# Nanobody variants against inorganic diphosphatase

The target was inorganic diphosphatase.

Target sequence: MKNEIFPVVIETPKGSTEKYDFDKKAGYYKLSKILPAGMIFPYDFGFIPRTKGQDGDPLDMIVISEFKSFPGCMMDCRLLGAIKAEQGRSGDKLIRNDRYLSIPVYSRNFRKLNAIEEISKSMITELEDFFINYNKAEGKIFKILGTLDRNSAIKQIKFK

Starting nanobody (VHH), numbered sequentially along the chain: EVQLVESGGGLVQAGGSLRLSCAASGFTFSNYFMDWYRQAPGKQRVVVASIPSIFFAQYSNSVKGRFTISRDNAKNTVYLQMNSLKPEDTAVYYCAAEHYDRSISGPDYWGQGTQVTVSS

Structure prediction before any mutation:
């Protein structure tokens, strides 16, 4: 069993201008918001089930691939590392809310990518800028603190 | 109607092996974490193993290296292979299912349990 592979559930597919959340009582995904004009999610965005971050929600995962998914899609993904960040509303205490990065285990185009350090700096900056601007549009601060390598990111992922 | 039905429990001598099975129905099996819990007499029910996919399994420290969890999505079945059994493994073993969504409230469905007794 590989310790760098994690289950990921996608809520917001690559290219989406909308965000979905699962309504557990109703048993289906619901449209929860529409992004500001001109913004799209640059990659599949989801979470690692049964984890709990400092904000009380599961840890967030970005999945880099040659395809896009659909809301509720579960993938097994190989971890690359994380973008360290804090998040909160203006005037409030910021809480750690990292963005983990991974590749689907079945990816052919990205099968040789093994670490966040191998991802181009321009791509990391685009991801950082996306989340900064996305949060700013909601009255939130998303503060970049750096990156975590795969081994450090693995140690941070605690299952509940 | 959701059902989780455990089988394979029984009496075994220390050092022996058992294989538990849990047959699931009434829900989309591939959308759920499948877990094994156990409850020893007078103790709280605790997770022993979890398997959301064939690539990812987790174990409690007390069973790591001795127990192996697996799942067969085509048969809607989860297994627990228990090797090198110890008297401390004596418990009722429960199969559980949890939908993998943002909720962290614990399992949605439970089986009735199967008794495992390990004699010295």
């Amino acid at each position: 069993m590989k310790n760098e592979i994690f289950p990921v559930v996608i809520e917001t597919p690559k290219g989406s201008t909308e965000k979905y959340d699962f309504d557990k009582k109703a048993g289906y995904y619901k449209l929860s918001k529409i992004l500001p004009a001109g913004m799209i999610f640059p990659y599949d965005f989801g979470f690692i089930p049964r984890t709990k971050g400092q904000d009380g929600d599961p840890l967030d995962m970005i999945v880099i691939s040659e395809f896009k998914s659909f809301p509720g899609c579960m993938m097994d993904c190989r971890l690359l590392g994380a973008i360290k960040a804090e998040q909160g509303r203006s005037g409030d205490k910021l809480i750690r809310n990292d963005r983990y990065l991974s590749i689907p285990v079945y990816s052919r185009n990205f099968r040789k990518l093994n670490a966040i350090e191998e991802i181009s700096k321009s791509m990391i900056t685009e991801l950082e800028d996306f989340f900064i601007n996305y949060n700013k549009a909601e009255g939130k601060i998303f503060k970049i603190l750096g990156t975590l390598d795969r081994n450090s990111a693995i140690k941070q992922i605690k299952f509940k | 109607e959701v059902q989780l039905v455990e089988s394979g429990g029984g009496l075994v001598q220390a050092g022996g092996s058992l294989r538990l099975s849990c047959a699931a129905s009434g829900f989309t099996f591939s959308n759920y974490f499948m877990d094994w819990y156990r409850q020893a007499p007078g103790k709280q029910r605790v997770v022993v193993a979890s398997i959301p996919s064939i690539f990812f399994a987790q174990y409690s420290n007390s069973v790591k290296g001795r127990f192996t969890i697996s799942r067969d999505n085509a048969k809607n079945t989860v297994y627990l292979q228990m090797n090198s059994l110890k008297p401390e493994d004596t418990a009722v073993y429960y199969c559980a299912a949890e939908h993998y969504d943002r909720s962290i409230s614990g399992p949605d469905y439970w089986g009735q349990g199967t008794q495992v007794t390990v004699s010295s």

All structures and binding outcomes here were computed predictions, and none was measured in an experiment.

## Round 1: Gln58→Arg, Asp101→Leu and Ile104→Gly

The binder received Gln58→Arg in CDR2, plus Asp101→Leu and Ile104→Gly in CDR3. The starting design could not be placed reliably on the target, so the old residues had no contacts to describe. The modelled interface improved greatly, and this variant became the baseline, the best design so far on which further replacements were made.

Arg58 lay against target Phe159, Leu101 packed against target Phe22, Tyr29 and Gly72, and Gly104 just grazed target Lys160. Leucine plausibly suited that aromatic patch better than a charged aspartate, although the gain could not be assigned to any single replacement.

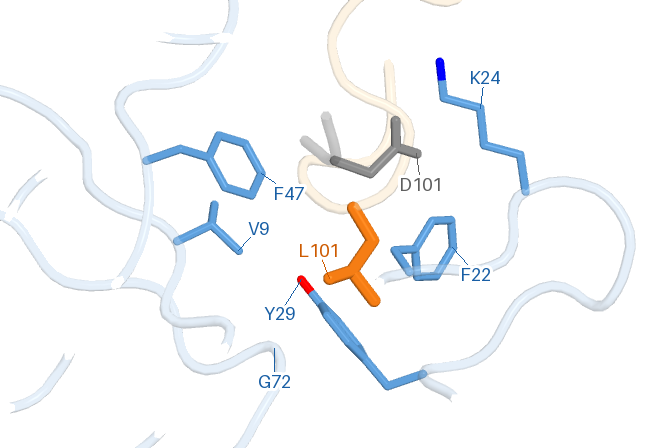
Binder Asp101→Leu, with the old side chain in gray, the new one in orange, and target residues including Phe22, Tyr29 and Gly72 in blue. Here and below, any dashes link polar atoms that lie close in one sampled model; the text follows the consensus of the predictions, so the two can differ.

## Round 2: Ser53→Asn

Binder Ser53, in CDR2, formed a hydrogen bond with target Asp76. With asparagine there, the modelled interaction got much weaker, and the baseline stayed as it was.

The variant no longer had a dependable binding pose. Asparagine can also donate hydrogen bonds, so the likely trouble was its extra bulk or different reach.

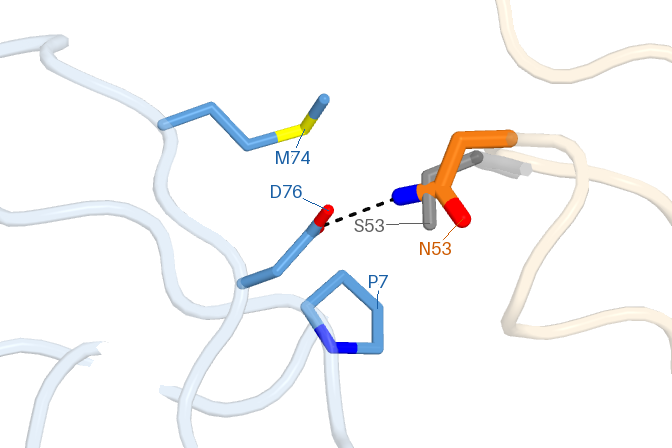
Binder Ser53→Asn beside target Pro7, Met74 and Asp76.

## Round 3: Phe55→Leu, Leu101→Val and Ser105→Asp

In the binder's CDR2, Phe55 rested on target Ile5, Asp76 and Val105. In CDR3, Leu101 touched target Phe22, Tyr29 and Gly72, while Ser105 brushed target Lys24. Replacing them with leucine, valine and aspartate, respectively, was computed to be highly unfavorable.

Leu55 kept only target Asp76, Val101 lost target Gly72, and Asp105 made slight contact with target Lys160. Binder Ser50 gained a hydrogen bond to target Arg50 and binder Phe56 reached target Ile5, but these did not compensate. Thinner packing from the smaller hydrophobic side chains was a possible cause. The set was dropped.

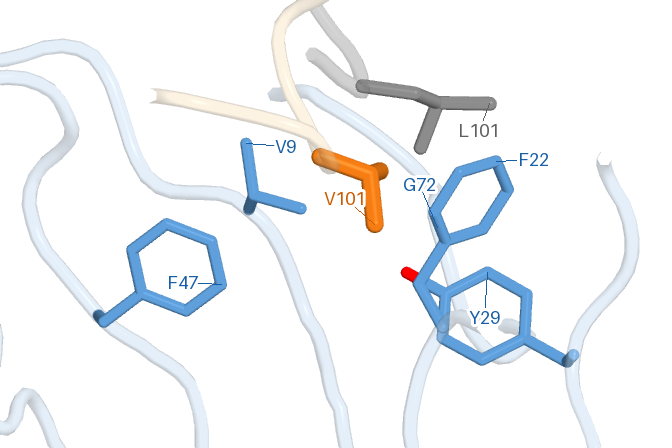
Binder Leu101→Val with target Val9, Phe22, Tyr29, Phe47 and Gly72.

## Round 4: Ser53→Leu, Phe56→Leu and Glu98→Gln

Leucine replaced both binder Ser53, the partner of target Asp76, and binder Phe56, a CDR2 residue lying against target Phe6, Pro7 and Phe159. Glutamine replaced Glu98 in CDR3, which formed a salt bridge with target Arg50. The modelled interface deteriorated sharply, and the baseline was retained.

No trustworthy pose remained. The replacements removed a hydroxyl, an aromatic ring and a negative charge together. Given round 2, the larger residue at position 53 may have been enough by itself.

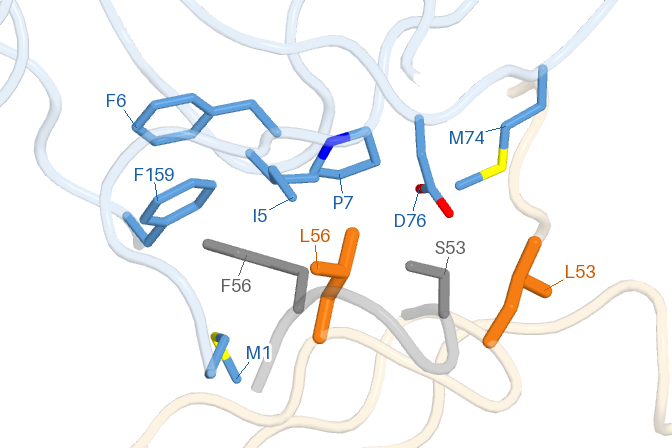
Binder Phe56→Leu and Ser53→Leu near target Phe6, Pro7, Asp76 and Phe159.

## Round 5: Ala57→Ser

Binder Ala57, in CDR2, had no consistent contact with the target. Changing it to serine was computed to be favorable, and Ser57 joined the baseline.

Serine made no lasting contact either, so the contacts did not explain the gain. An effect on the loop's conformation was one possibility.

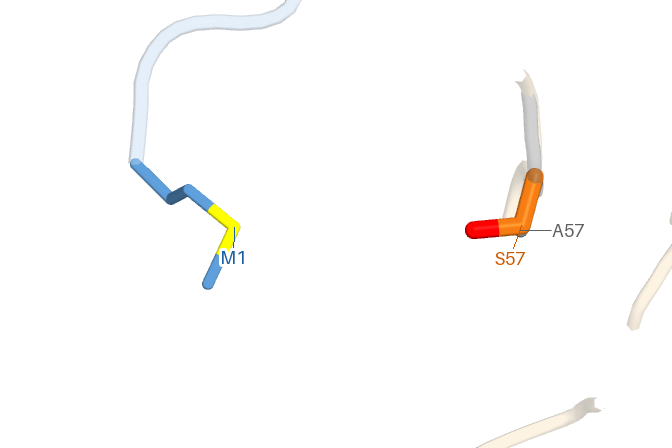
Binder Ala57→Ser shown with target Met1.

## Round 6: Pro52→Leu

Binder Pro52, also in CDR2, sat against target Pro7. With leucine in its place the modelled interaction got stronger, and the replacement was carried forward.

Leu52 kept target Pro7 and also reached target Arg50. That arginine gained a hydrogen bond with binder Ser50 and another, through its backbone, with binder Ser103. In CDR1, Phe33 picked up target Met74, while binder Leu101 lost target Gly72. The longer side chain, or the release of proline's backbone constraint, may have let the binder settle more closely around the arginine.

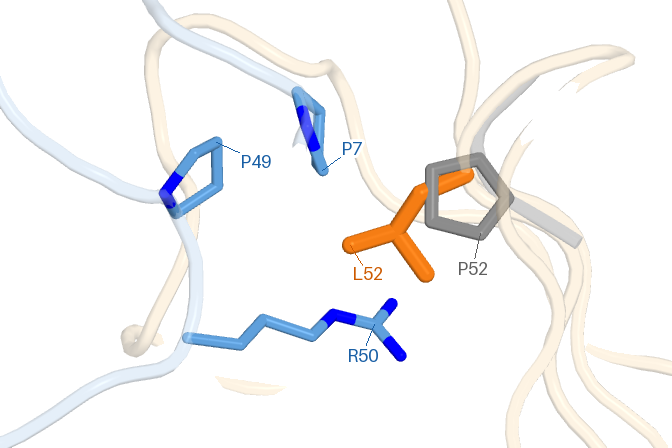
Binder Pro52→Leu next to target Pro7, Pro49 and Arg50.

## Round 7: Ser53→Phe, Phe55→Pro and Ser103→Asp

Binder Ser53, bonded to target Asp76, became phenylalanine, and binder Phe55, lying on target Ile5, Asp76 and Val105, became proline. Aspartate replaced Ser103 in CDR3, which hydrogen-bonded through its own backbone to target Lys24 and also bonded to the backbone of target Arg50. The combination was computed to be strongly unfavorable and was discarded.

The binder's position on the target became uncertain. Crowding at position 53, a proline-distorted CDR2 and a carboxylate near the target backbone were all plausible causes that this round could not separate.

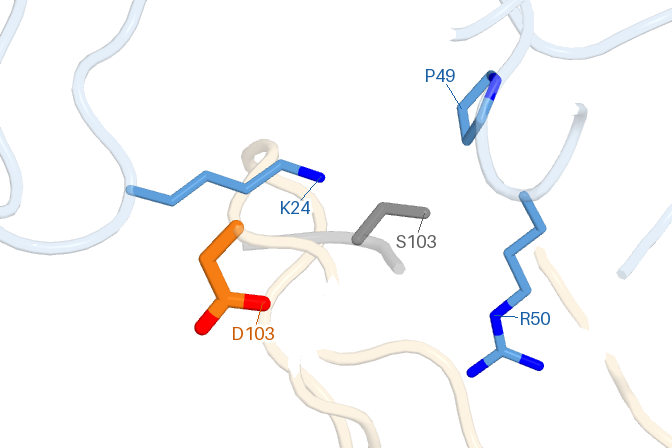
Binder Ser103→Asp, with the variant superimposed on the baseline's pose, alongside target Lys24, Pro49 and Arg50.

## Round 8: Phe55→Glu

Glutamate alone replaced binder Phe55, whose ring covered target Ile5, Asp76 and Val105. The modelled interface deteriorated, so phenylalanine stayed.

Glu55 touched only target Asp76, bringing like charges close together. Repulsion and the loss of hydrophobic packing probably both contributed.

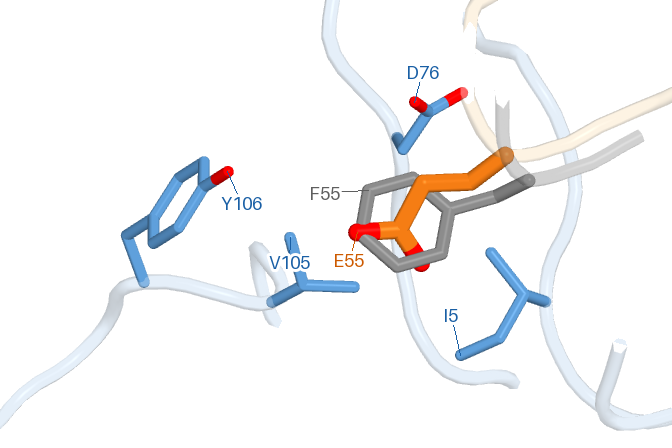
Binder Phe55→Glu among target Ile5, Asp76, Val105 and Tyr106.

## Round 9: Phe55→Asn, Arg58→Ser and Glu98→Thr

Here binder Phe55, on target Ile5, Asp76 and Val105, became asparagine. Serine replaced binder Arg58, which leaned on target Phe159, and threonine replaced binder Glu98, the salt-bridge partner of target Arg50. The result was a far weaker modelled interaction, and none of the three was kept.

Asn55 hydrogen-bonded to target Asp76 but lost the hydrophobic neighbors, Ser58 had no stable contact, and Thr98 offered target Arg50 only a neutral hydrogen bond. Binder Leu52 gained target Phe159, while binder Ser50 and Ser103 lost their bonds to target Arg50 and Lys24, respectively. The new hydrogen bonds apparently could not repay the lost packing and charge pairing.

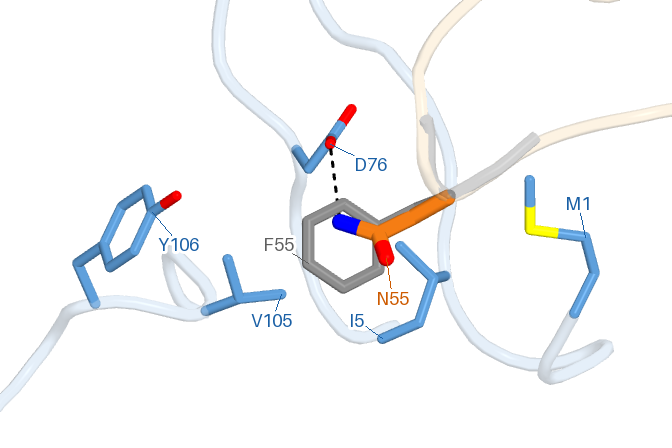
Binder Phe55→Asn with target Ile5, Asp76, Val105 and Tyr106.

## Round 10: Phe56→Ile

Binder Phe56 nestled against target Phe6, Pro7 and Phe159. When it became isoleucine, the modelled interface deteriorated severely, leaving the baseline in place.

Ile56 kept target Phe6 and Pro7 and added Ile5, but did not reach Phe159. Binder Leu52 also came off target Arg50. Hydrophobicity alone seemed insufficient, perhaps because a side chain branched close to the backbone fitted poorly where a flat ring had been.

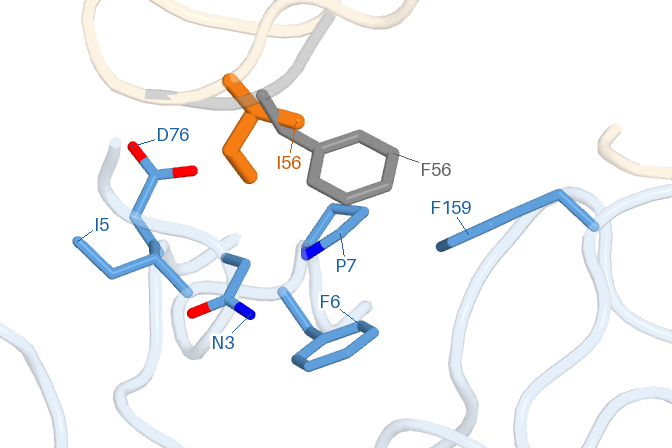
Binder Phe56→Ile near target Ile5, Phe6, Pro7 and Phe159.

## Round 11: Phe56→Asn

The same binder ring, with its contacts to target Phe6, Pro7 and Phe159, was next exchanged for asparagine. The modelled interaction got weaker, and Phe56 was retained.

Asn56 hydrogen-bonded to the backbone of target Ile5 and touched target Pro7, but lost the aromatic partners. Binder Leu52 gained target Phe159, and binder Phe33 lost target Met74. The backbone bond may have offset some lost packing, which could explain why this polar residue cost less than isoleucine.

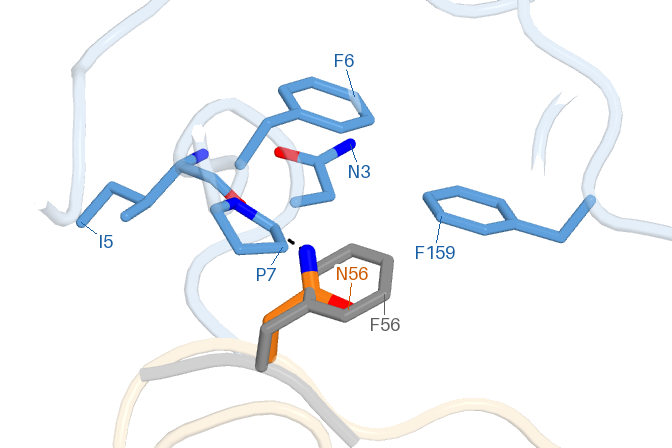
Binder Phe56→Asn with target Asn3, Ile5, Phe6, Pro7 and Phe159.

## Round 12: Phe56→His, Tyr100→Thr and Ser105→Asn

Histidine replaced binder Phe56 at target Phe6, Pro7 and Phe159. Threonine replaced Tyr100 in CDR3, which packed against target Val9 and Met74 and hydrogen-bonded to the backbone of target Gly72. Binder Ser105, at the fringe of target Lys24, became asparagine. Together these were computed to be very unfavorable, and the baseline did not change.

His56 preserved the phenylalanine's contacts and added a bond to the backbone of target Ile5. Thr100 kept only target Met74, and Asn105 had no regular partner. Binder Leu52 and Leu101 gained target Phe159 and Gly72, respectively. The lost contacts made the tyrosine's removal the leading suspect, though it was not tested separately.

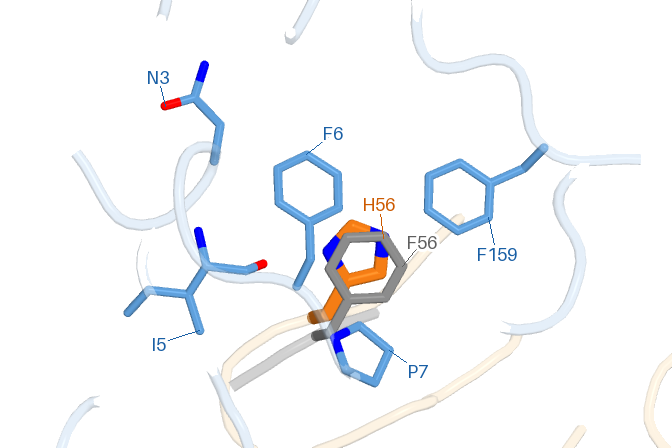
Binder Phe56→His beside target Ile5, Phe6, Pro7 and Phe159.

## Round 13: Leu101→Phe

Binder Leu101 lay against target Phe22 and Tyr29 in the baseline. Phenylalanine at this position made the modelled interaction much weaker and was not adopted.

Phe101 kept those contacts and added target Gly72, and binder Arg102 reached target Phe22. However, binder Phe33 lost target Met74, and the backbone of binder Ser103 lost its bond to target Lys24. Accommodating the larger ring probably shifted the binder at the expense of contacts elsewhere.

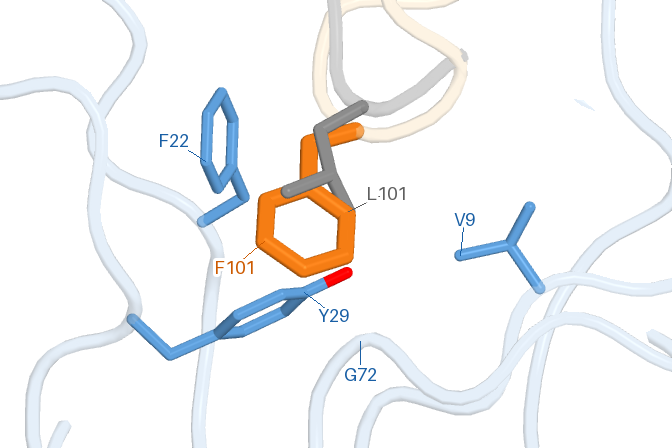
Binder Leu101→Phe among target Val9, Phe22, Tyr29 and Gly72.

## Round 14: Ser105→Asp

Binder Ser105, which only skimmed target Lys24, became aspartate. The modelled interface was essentially unchanged in quality, and the baseline kept serine.

Asp105 formed a salt bridge with target Lys24. Such pairs often add little at the edge of an interface, where water competes for the charges. The result also suggested that the other replacements caused the loss in round 3, although the baseline had changed since then.

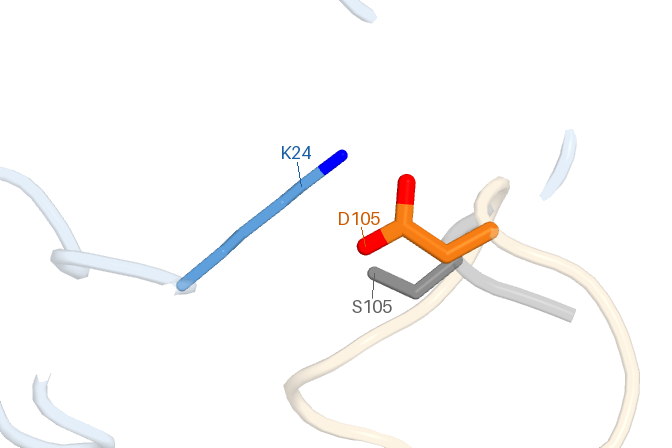
Binder Ser105→Asp and target Lys24.

## Round 15: Leu101→Ala

Binder Leu101, on target Phe22 and Tyr29, was shortened to alanine. This was computed to be unfavorable, and leucine remained.

Ala101 still touched those rings, presumably over a smaller area. Binder Ser103 gained contact with target Pro58 but lost its bond to the backbone of target Arg50. Compared with round 13, underfilling this site appeared less costly than overfilling it.

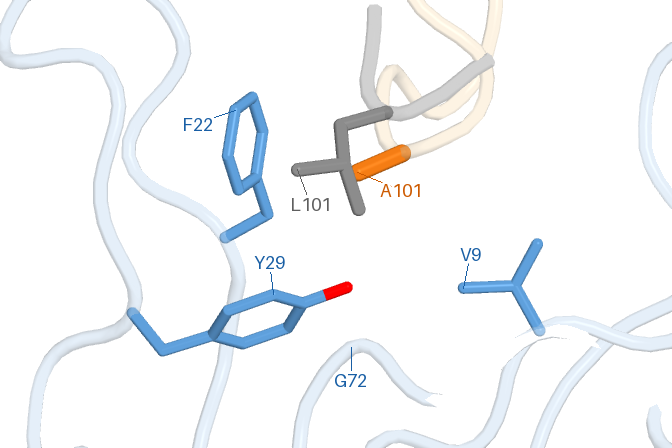
Binder Leu101→Ala with target Val9, Phe22, Tyr29 and Gly72.

## The best design and what the predictions favored

The round 6 variant ranked highest, with a confidently predicted interface that was far better than the starting design's. It carried Pro52→Leu, Ala57→Ser, Gln58→Arg, Asp101→Leu and Ile104→Gly.

Final sequence: EVQLVESGGGLVQAGGSLRLSCAASGFTFSNYFMDWYRQAPGKQRVVVASILSIFFSRYSNSVKGRFTISRDNAKNTVYLQMNSLKPEDTAVYYCAAEHYLRSGSGPDYWGQGTQVTVSS

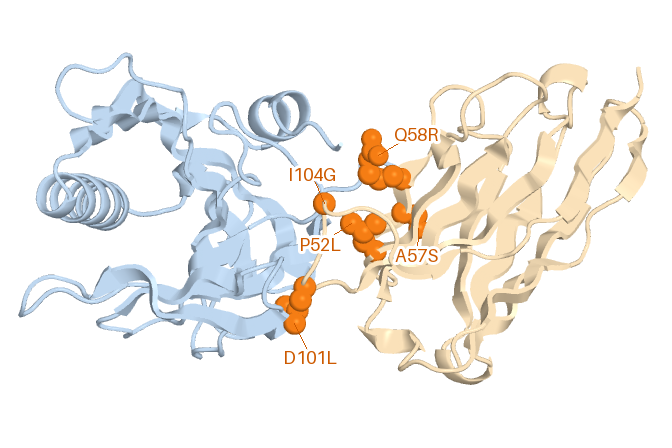
The final complex, with the target in pale blue, the binder in pale orange and the side chains that differ from the start as orange spheres.

The predictions favored a binder that surrounded target Arg50. Binder Asp35 and Glu98 formed salt bridges with it, Ser50 and Ser103 supplied hydrogen bonds, and Phe33 and Leu52 packed against it. Of these positions, only 52 was varied alone, and there leucine outperformed proline.

Elsewhere in CDR2, they favored a small serine at 53 facing target Asp76, phenylalanine at 55 over target Ile5 and Val105, and phenylalanine at 56 against target Phe6, Pro7 and Phe159. Binder Ser57 helped for no evident reason, while Arg58 and the CDR3 residue Gly104 arrived as part of a group. CDR3 did best with a medium-sized leucine at 101 on target Phe22 and Tyr29 and, on less direct evidence, tyrosine at 100 spanning target Val9, Met74 and Gly72.

On the binder, the predictions argued against enlarging position 53, placing a negative charge at 55, giving up the ring at 56, or moving to a much larger or smaller residue at 101. A new polar contact was no guarantee of progress: the salt bridge from position 105 brought no clear predicted benefit, and the hydrogen bond from Asn56 did not make up for a well-fitted aromatic ring.